# A minibinder against an actinomycete TetR-type protein

The target is an HTH tetR-type domain-containing protein from Actinomycetes. Its binding site is a largely helical surface that also takes in a short loop.

Target sequence: MPPNPERRTQILDAAIDILCDDGVGGLTHRQVDSRAGVPAGTTSNYFRTRQALLEATAQRTVDLHWQRVEMLQSAIGPLSRDALKALMIRMLEPDERTRRFTLARFELFMESTRREELRPLMKELQAAAVKSATLIIEAAGFTPTPQRMDELSRLLNGFVFSNLTIAPDSGALDAAGLVDRLLSAFLD

Starting minibinder, 66 residues: MRKLSFIYFSGDFAFPFEIEKNGKISEKQKKALKKLLKAAGEEVDEEEREEYDELMEALEEAAENE

Predicted complex (target, then binder):
Amino acid sequence: MPPNPERRTQILDAAIDILCDDGVGGLTHRQVDSRAGVPAGTTSNYFRTRQALLEATAQRTVDLHWQRVEMLQSAIGPLSRDALKALMIRMLEPDERTRRFTLARFELFMESTRREELRPLMKELQAAAVKSATLIIEAAGFTPTPQRMDELSRLLNGFVFSNLTIAPDSGALDAAGLVDRLLSAFLD
Amino acid sequence: MRKLSFIYFSGDFAFPFEIEKNGKISEKQKKALKKLLKAAGEEVDEEEREEYDELMEALEEAAENE
């Protein structure tokens, strides 16, 4: 019986939620069936192995990011330098829900170091992130080169990863100061 | 007119907005922004509620004046 596209999407969105809540280790067919509210065995009918489920989940994440890039491109208007700075500070100090999605993305990046089939998907996910960042930074009046955007994106990934996995001592992180230095160094 | 700023996070994806009343905005962009801001309204906490409400009012007012 051919898969129902809406059921497939329902399953993969539940898989993303599990990834955010419990990490890659929690991503099992049984947990996805339960979270999606579908009969036991349903997820295995769509994705036979855990590897297939993980790949499809990563692909769904990529598709959602590109949808968001298109929405951003349609809606974005001029931004002040203060608005850009506020955004970058919020990325460094995200709320709990945003933090979970950010950590889930990093877990997928780590899986791609051992799962060759995930590498092109994670490269595509990073490309969507760089595109959105470029749209935002250009809206703030900068004209960065693609090389500058790639460098900035990689530095931000590293800093955000470290900040979210290693809690700093109270008062040890000056997010505003860091953002000022990054803007000066990479965007002038 | 003053600028109104807001940041909406959809998961780990950020949509920053900044609107200037009586500023120039295309109908396509205005429609896209209204859709995003209405979706954001379901996730705005109480700390940000007043800023969100001001932004939505400014956007709706601009649509009515054009």
């Amino acid at each position: 019986m051919p898969p129902n596209p809406e059921r497939r999407t329902q399953i993969l969105d539940a898989a993303i939620d599990i990834l955010c809540d419990d990490g890659v280790g929690g991503l099992t067919h049984r947990q996805v069936d339960s979270r999606a509210g579908v009969p036991a065995g349903t997820t295995s009918n769509y994705f036979r192995t855990r590897q297939a489920l993980l790949e499809a989940t990563a692909q769904r994440t990529v598709d959602l990011h590109w949808q968001r890039v298109e929405m951003l491109q349609s809606a974005i208007g001029p931004l002040s330098r203060d608005a850009l700075k506020a955004l970058m500070i919020r990325m460094l100090e995200p709320d709990e829900r945003t933090r979970r999605f950010t950590l889930a993305r990093f877990e997928l990046f780590m899986e791609s170091t051992r799962r060759e089939e995930l590498r092109p998907l994670m490269k595509e996910l990073q490309a969507a992130a760089v595109k959105s960042a470029t749209l935002i930074i250009e809206a703030a009046g900068f004209t960065p080169t693609p090389q500058r955007m790639d460098e900035l994106s990689r530095l931000l990934n590293g800093f955000v990863f470290s900040n979210l996995t290693i809690a700093p001592d109270s008062g040890a992180l000056d997010a505003a100061g860091l953002v000022d230095r990054l803007l000066s160094a990479f965007l002038d | 007119m003053r600028k109104l700023s807001f940041i909406y996070f959809s998961g780990d994806f950020a949509f920053p907005f900044e609107i200037e009343k009586n500023g120039k905005i295309s109908e396509k962009q205005k429609k896209a922004l209204k859709k995003l801001l209405k979706a954001a309204g379901e996730e705005v906490d109480e700390e940000e509620r007043e800023e969100y409400d001001e932004l939505m009012e400014a956007l709706e007012e601009a649509a009515e004046n054009e």

On the target, Val69, Met71, Leu72, Leu79, Leu87 and Ile136 provide nonpolar surface, while His65, Arg68, Ser80, Arg90 and Arg105 offer polar or charged groups. The binder meets them with a hairpin of two strands, supported by its helices.

All structures and outcomes here are computed predictions, and none has been tested in the laboratory. Each variant carries one replacement and is compared with the baseline, the best design up to that point.

## The hairpin turn and its strands

The replacement p.Asp12Gln is predicted to make binding much worse. In the baseline, binder Asp12 sits in the turn between the strands, where it forms a salt bridge with target Arg105, hydrogen-bonds to His65 and rests against Phe101 and Thr102. Glutamine is longer and neutral, so losing the charge pair is a plausible cause, though the variant cannot be placed reliably on the target.

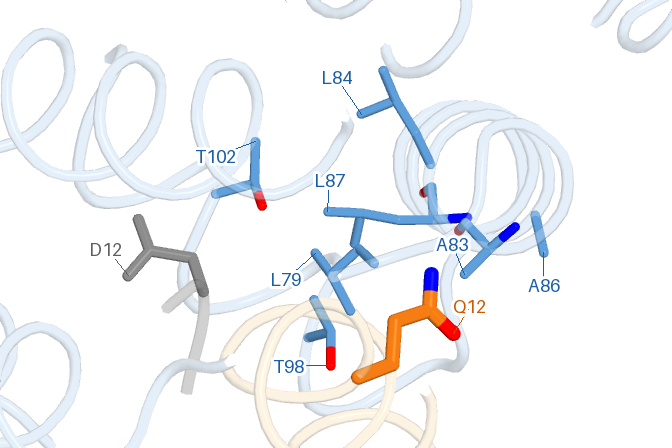
The p.Asp12Gln variant is overlaid on the baseline pose, with the old side chain gray, the new one orange and target residues, including Leu87, Thr98 and Thr102, blue. These views use one predicted model apiece and draw its polar contacts as dashes; the text follows the consensus of the predictions, so the two can differ.

On the second strand, p.Phe17Asn is expected to hurt binding badly. Binder Phe17 only grazes target Leu79, yet with asparagine no dependable binding arrangement emerges. That marginal contact does not explain the loss; the ring may instead support the binder's own fold.

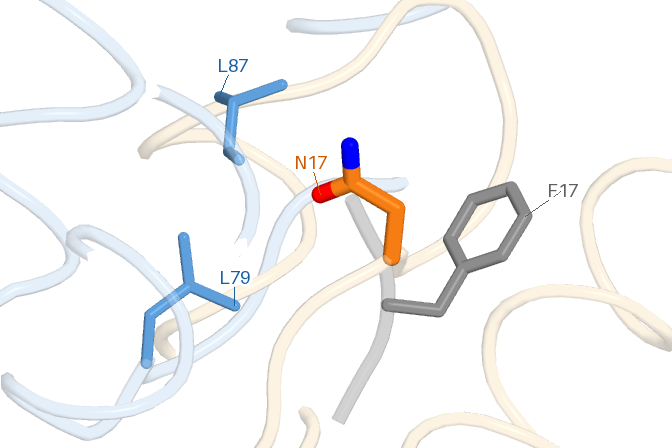
The p.Phe17Asn variant is laid onto the baseline pose beside target Leu79 and Leu87.

A variant carrying p.Ser10Pro is predicted to bind far worse. Binder Ser10, at the end of the first strand, hydrogen-bonds to target Arg68, whereas the proline variant's placement is uncertain. Proline removes both the hydroxyl and the backbone amide hydrogen, and its ring may distort the approach to the turn.

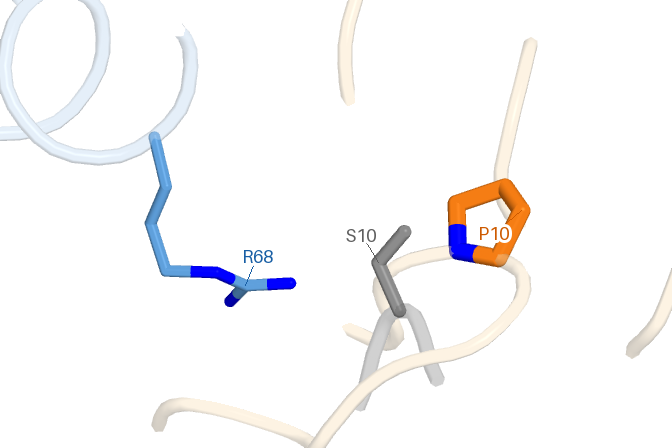
Replacement p.Ser10Pro is shown with target Arg68.

Early in the first strand, p.Lys3Met is predicted to diminish binding sharply. Binder Lys3 has no persistent contact with the target, and methionine yields no trustworthy complex. The contacts offer no explanation, although exchanging a charged side chain for a greasy one could affect the binder itself.

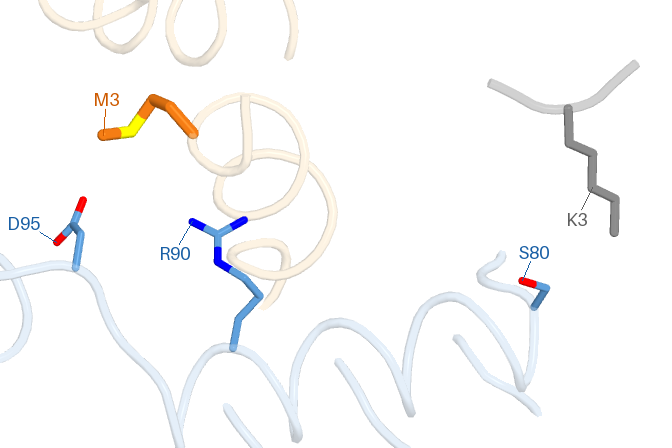
The p.Lys3Met variant is superimposed on the baseline pose, with target Ser80, Arg90 and Asp95.

Back in the turn, p.Asp12Pro is expected to hurt binding severely. Proline cannot reproduce the aspartate's polar bonds to target His65 and Arg105, and the binder's position becomes unclear. As with glutamine, the missing carboxylate may be responsible, here perhaps compounded by a constrained backbone.

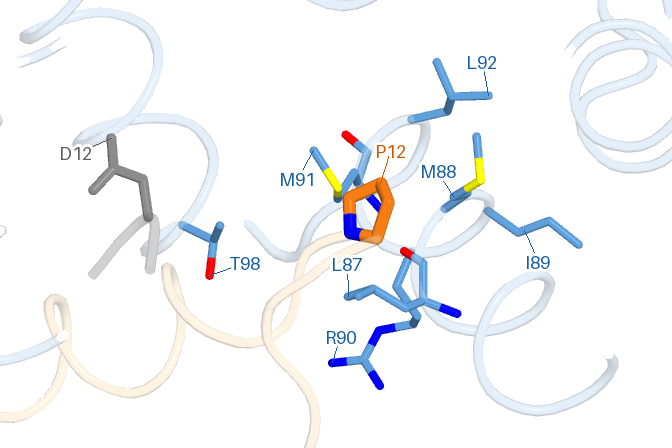
An overlay on the baseline pose shows p.Asp12Pro with target residues including Arg90, Met91 and Thr98.

With p.Ile7Tyr, the design is predicted to bind worse. Binder Ile7, in the first strand, lies against target Ala86 and Leu87. Tyrosine keeps these contacts and adds a hydrogen bond to the backbone of target Ala83. Elsewhere, binder Leu36 reaches target Ala75, but binder Glu18 no longer nestles against target Leu79 and Ser80. The larger ring may disturb the neighbouring strand's fit by more than its new bond repays.

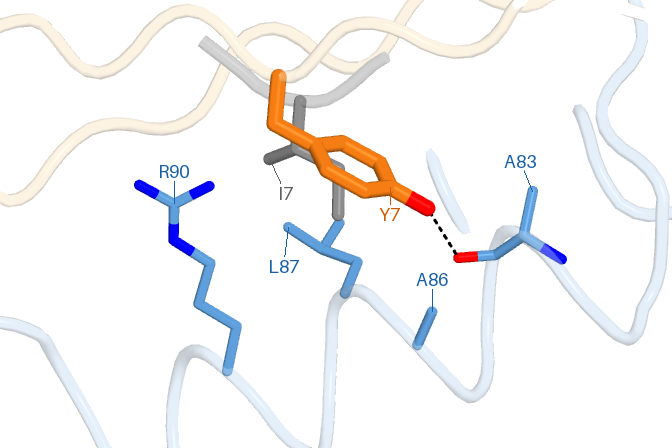
Replacement p.Ile7Tyr appears among target Ala83, Ala86, Leu87 and Arg90.

The turn replacement p.Gly11Arg is predicted to diminish binding greatly. The backbone of binder Gly11 hydrogen-bonds to target Thr98; with arginine, no reliable docking is found. Glycine readily adopts backbone angles that strain other residues, and this turn may depend on that freedom.

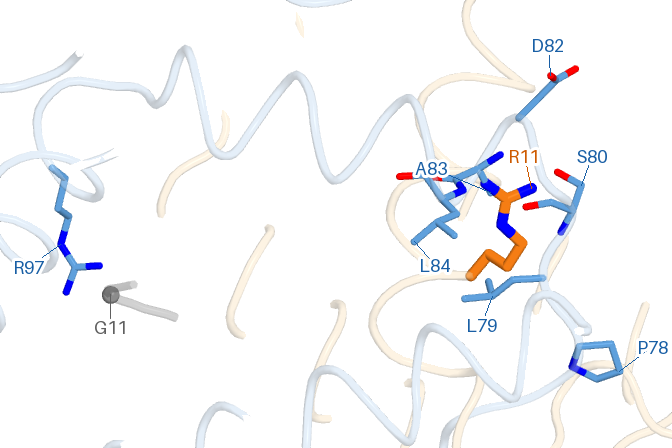
The p.Gly11Arg variant is placed on the baseline pose, with target residues including Leu79, Ser80 and Arg97.

At the same position, p.Gly11Met is predicted to bind much worse. The complex is too uncertain to tell whether the backbone bond to target Thr98 survives. Since a neutral side chain fares like a positive one, bulk or turn geometry is a likelier cause than charge.

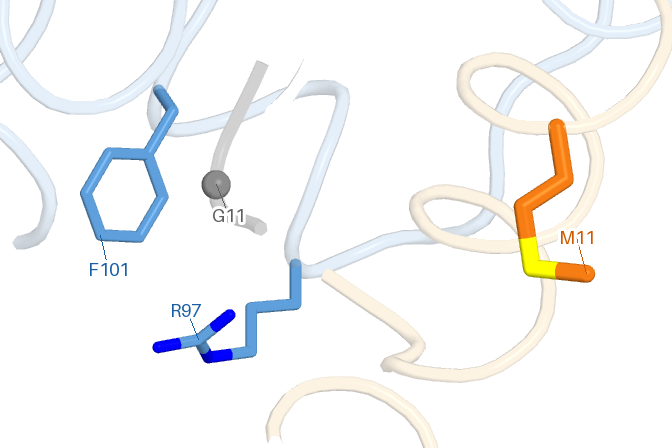
Target Arg97 and Phe101 accompany p.Gly11Met, overlaid on the baseline pose.

## The strand beside the target loop

The replacement p.Glu18Ile is expected to hurt binding considerably. Binder Glu18, on the second strand, lies along target Leu79, Ser80 and Ala83 and hydrogen-bonds to both the backbone and side chain of Ser80. The isoleucine variant finds no well-defined position, possibly because its nonpolar side chain cannot supply those bonds.

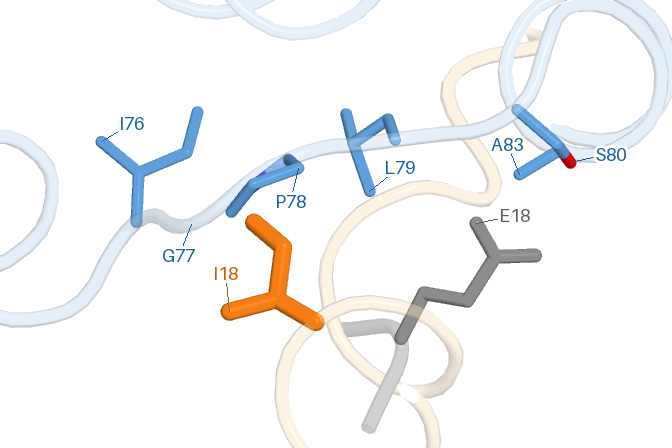
The p.Glu18Ile variant is laid onto the baseline pose beside target Ile76 through Ser80 and Ala83.

With p.Glu18Asp, binding is predicted to be far worse. Aspartate keeps the negative charge but is one methylene shorter, and the bound arrangement is again unresolved. Together, the variants at this position suggest that engaging target Ser80 takes both a polar tip and enough reach. The starting design remains the baseline.

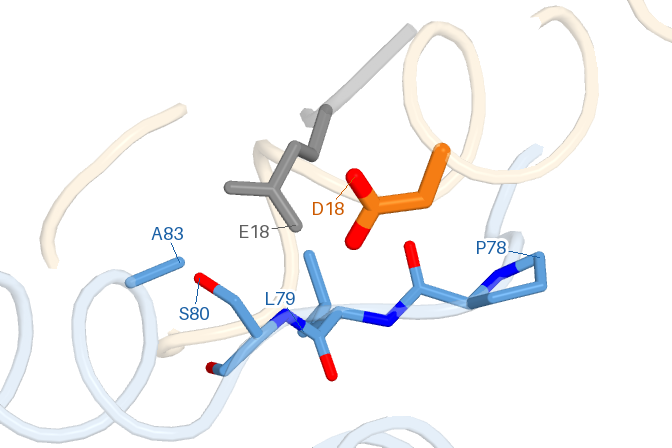
An overlay on the baseline pose shows p.Glu18Asp with target Pro78, Leu79, Ser80 and Ala83.

## Along the target helix bearing Arg68 and Ala75

The replacement p.Ser10Lys is predicted to boost binding. Binder Ser10's hydrogen bond to target Arg68 gives way to lysine lying against that arginine, while binder Ile7 loses touch with target Ala86. Lysine and arginine are both positive, so the benefit may come from their long hydrocarbon stems meeting while the charges point apart. This also suggests that proline's problem here was more than the lost hydrogen bond. Lys10 is carried into the new baseline.

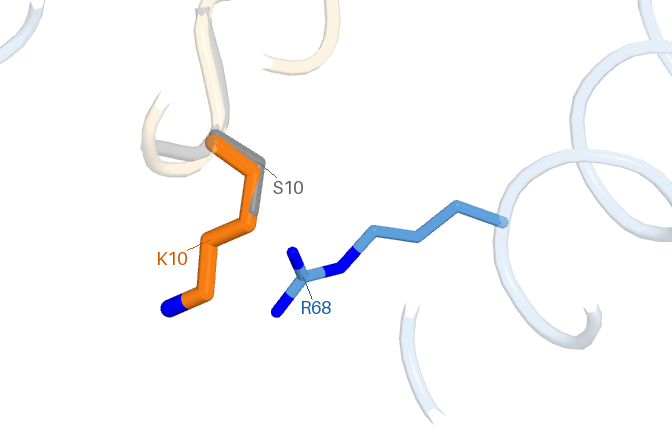
Replacement p.Ser10Lys is drawn next to target Arg68.

In the binder's first helix, p.Leu33Met is expected to help binding. Both leucine and methionine touch target Ala75, and the contact changes appear elsewhere. Binder Phe9 now meets target Met91, the backbone of binder Glu43 hydrogen-bonds to target Arg97, and binder Glu48 regains the salt bridge to target Arg90 seen in the starting design. Flexible, unbranched methionine may let the binder settle more snugly, although the local contact alone does not show this. Met33 joins Lys10 in the baseline.

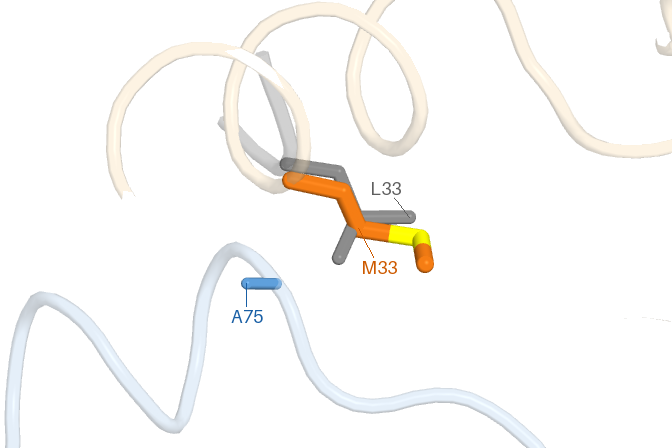
Replacement p.Leu33Met is shown with target Ala75.

## Across the hairpin

A variant with p.Phe9Leu is predicted to bind far worse than this baseline. Binder Phe9, in the first strand, spreads its ring across target Arg90, Met91 and Thr98, while leucine leaves no convincing bound structure. Hydrophobic character alone seems insufficient, and this patch probably suits a broad, flat side chain.

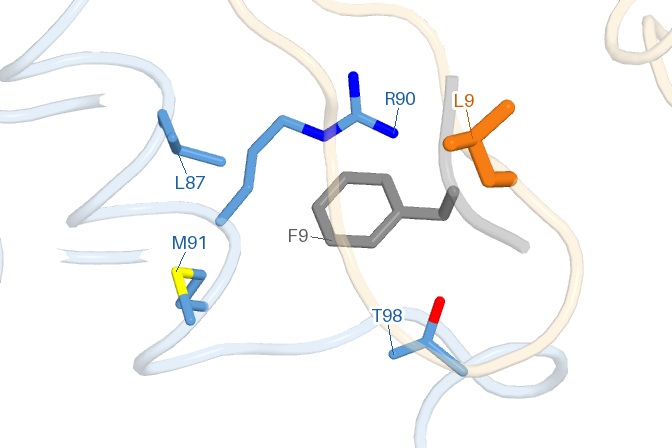
The p.Phe9Leu variant is superimposed on the baseline pose among target Leu87, Arg90, Met91 and Thr98.

Repeated on the updated baseline, p.Lys3Met is again predicted to diminish binding sharply. Binder Lys3 now brushes target Ser80, and the methionine variant still cannot be positioned with any certainty. So faint a contact leaves the result unexplained, but the preference for lysine holds in both backgrounds.

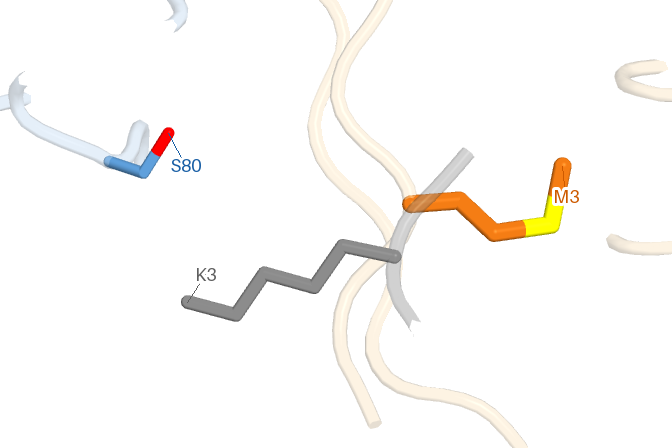
Target Ser80 is drawn with p.Lys3Met, overlaid on the baseline pose.

In the turn, p.Asp12Ser is expected to hurt binding greatly. Serine stays against target Phe101 and touches Arg97, but lacks the aspartate's bonds to His65 and Arg105. The binder moves, so that its Phe13 reaches target Leu64 and its Ala14 backbone bonds to target Arg68. Meanwhile, binder Ile7 leaves target Leu87, and binder Phe9 leaves target Met91 and Thr98. Glutamine, proline and serine all remove the negative charge, which suggests that the carboxylate anchors the hairpin.

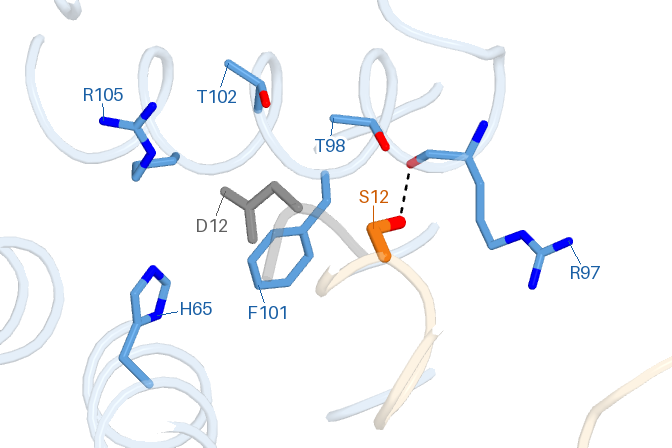
Replacement p.Asp12Ser appears with target residues including His65, Arg97, Phe101 and Arg105.

On the second strand, p.Ala14Pro is predicted to make binding much worse. Binder Ala14 only skims target Leu72, Leu87 and Ile136. In a shifted arrangement, proline lies against target Arg90 and Thr98, and its backbone hydrogen-bonds to Arg68. Binder Leu4 picks up target Ala83, and binder Phe6 meets target Leu87 and Arg90. However, binder Ile7 loses target Leu87, and binder Phe9 loses target Arg90 and Met91. Proline probably disrupts the strand, and the new contacts do not appear to compensate.

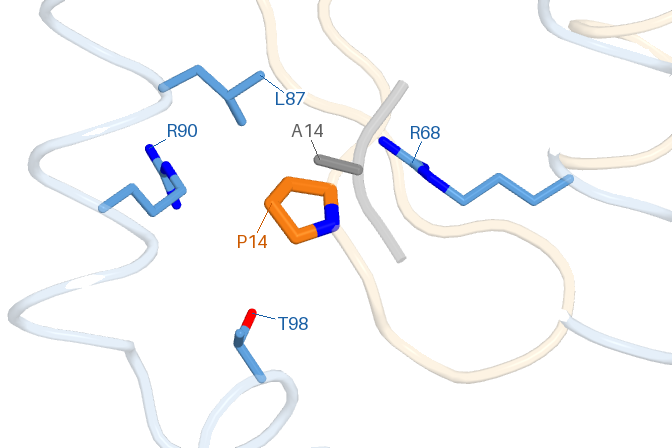
Replacement p.Ala14Pro is shown with target Arg68, Leu87, Arg90 and Thr98.

## The whole interface

The best design is p.Ser10Lys + p.Leu33Met. It is predicted to bind far better than the starting design, and its interface is modelled with confidence.

Final sequence: MRKLSFIYFKGDFAFPFEIEKNGKISEKQKKAMKKLLKAAGEEVDEEEREEYDELMEALEEAAENE

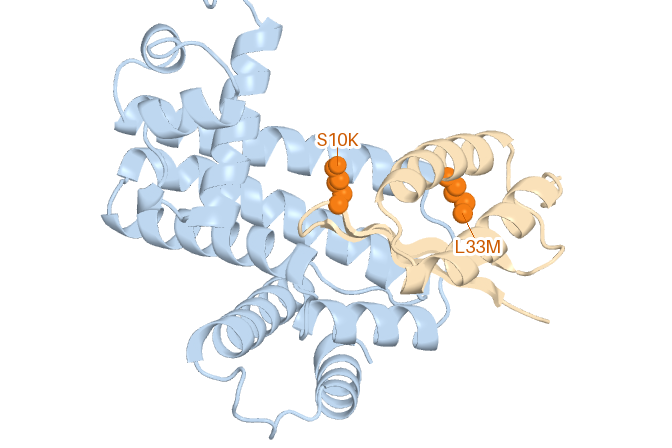
The whole final complex has the target in pale blue and the binder in pale orange, with binder Lys10 and Met33 as orange spheres.

The predictions favor a hairpin that covers the target's nonpolar surface. Binder Phe13 and Phe15 lie around target Arg68 and Leu72, and binder Pro16 meets target Leu79, Leu87 and Ile136, although these binder positions were never varied. An aromatic ring is preferred to leucine at binder position 9, and isoleucine to tyrosine at position 7.

The favored polar anchors are binder Asp12, facing target His65 and Arg105, and binder Glu18, long enough to reach target Ser80. Long, flexible side chains suit the target helix, with binder Lys10 beside its Arg68 and binder Met33 against its Ala75.

The predictions argue against neutralizing binder Asp12, making Glu18 shorter or nonpolar, adding bulk at Gly11, or placing proline at positions 10, 12 or 14. They also favor keeping binder Lys3 and Phe17, which appear to matter despite having little contact with the target.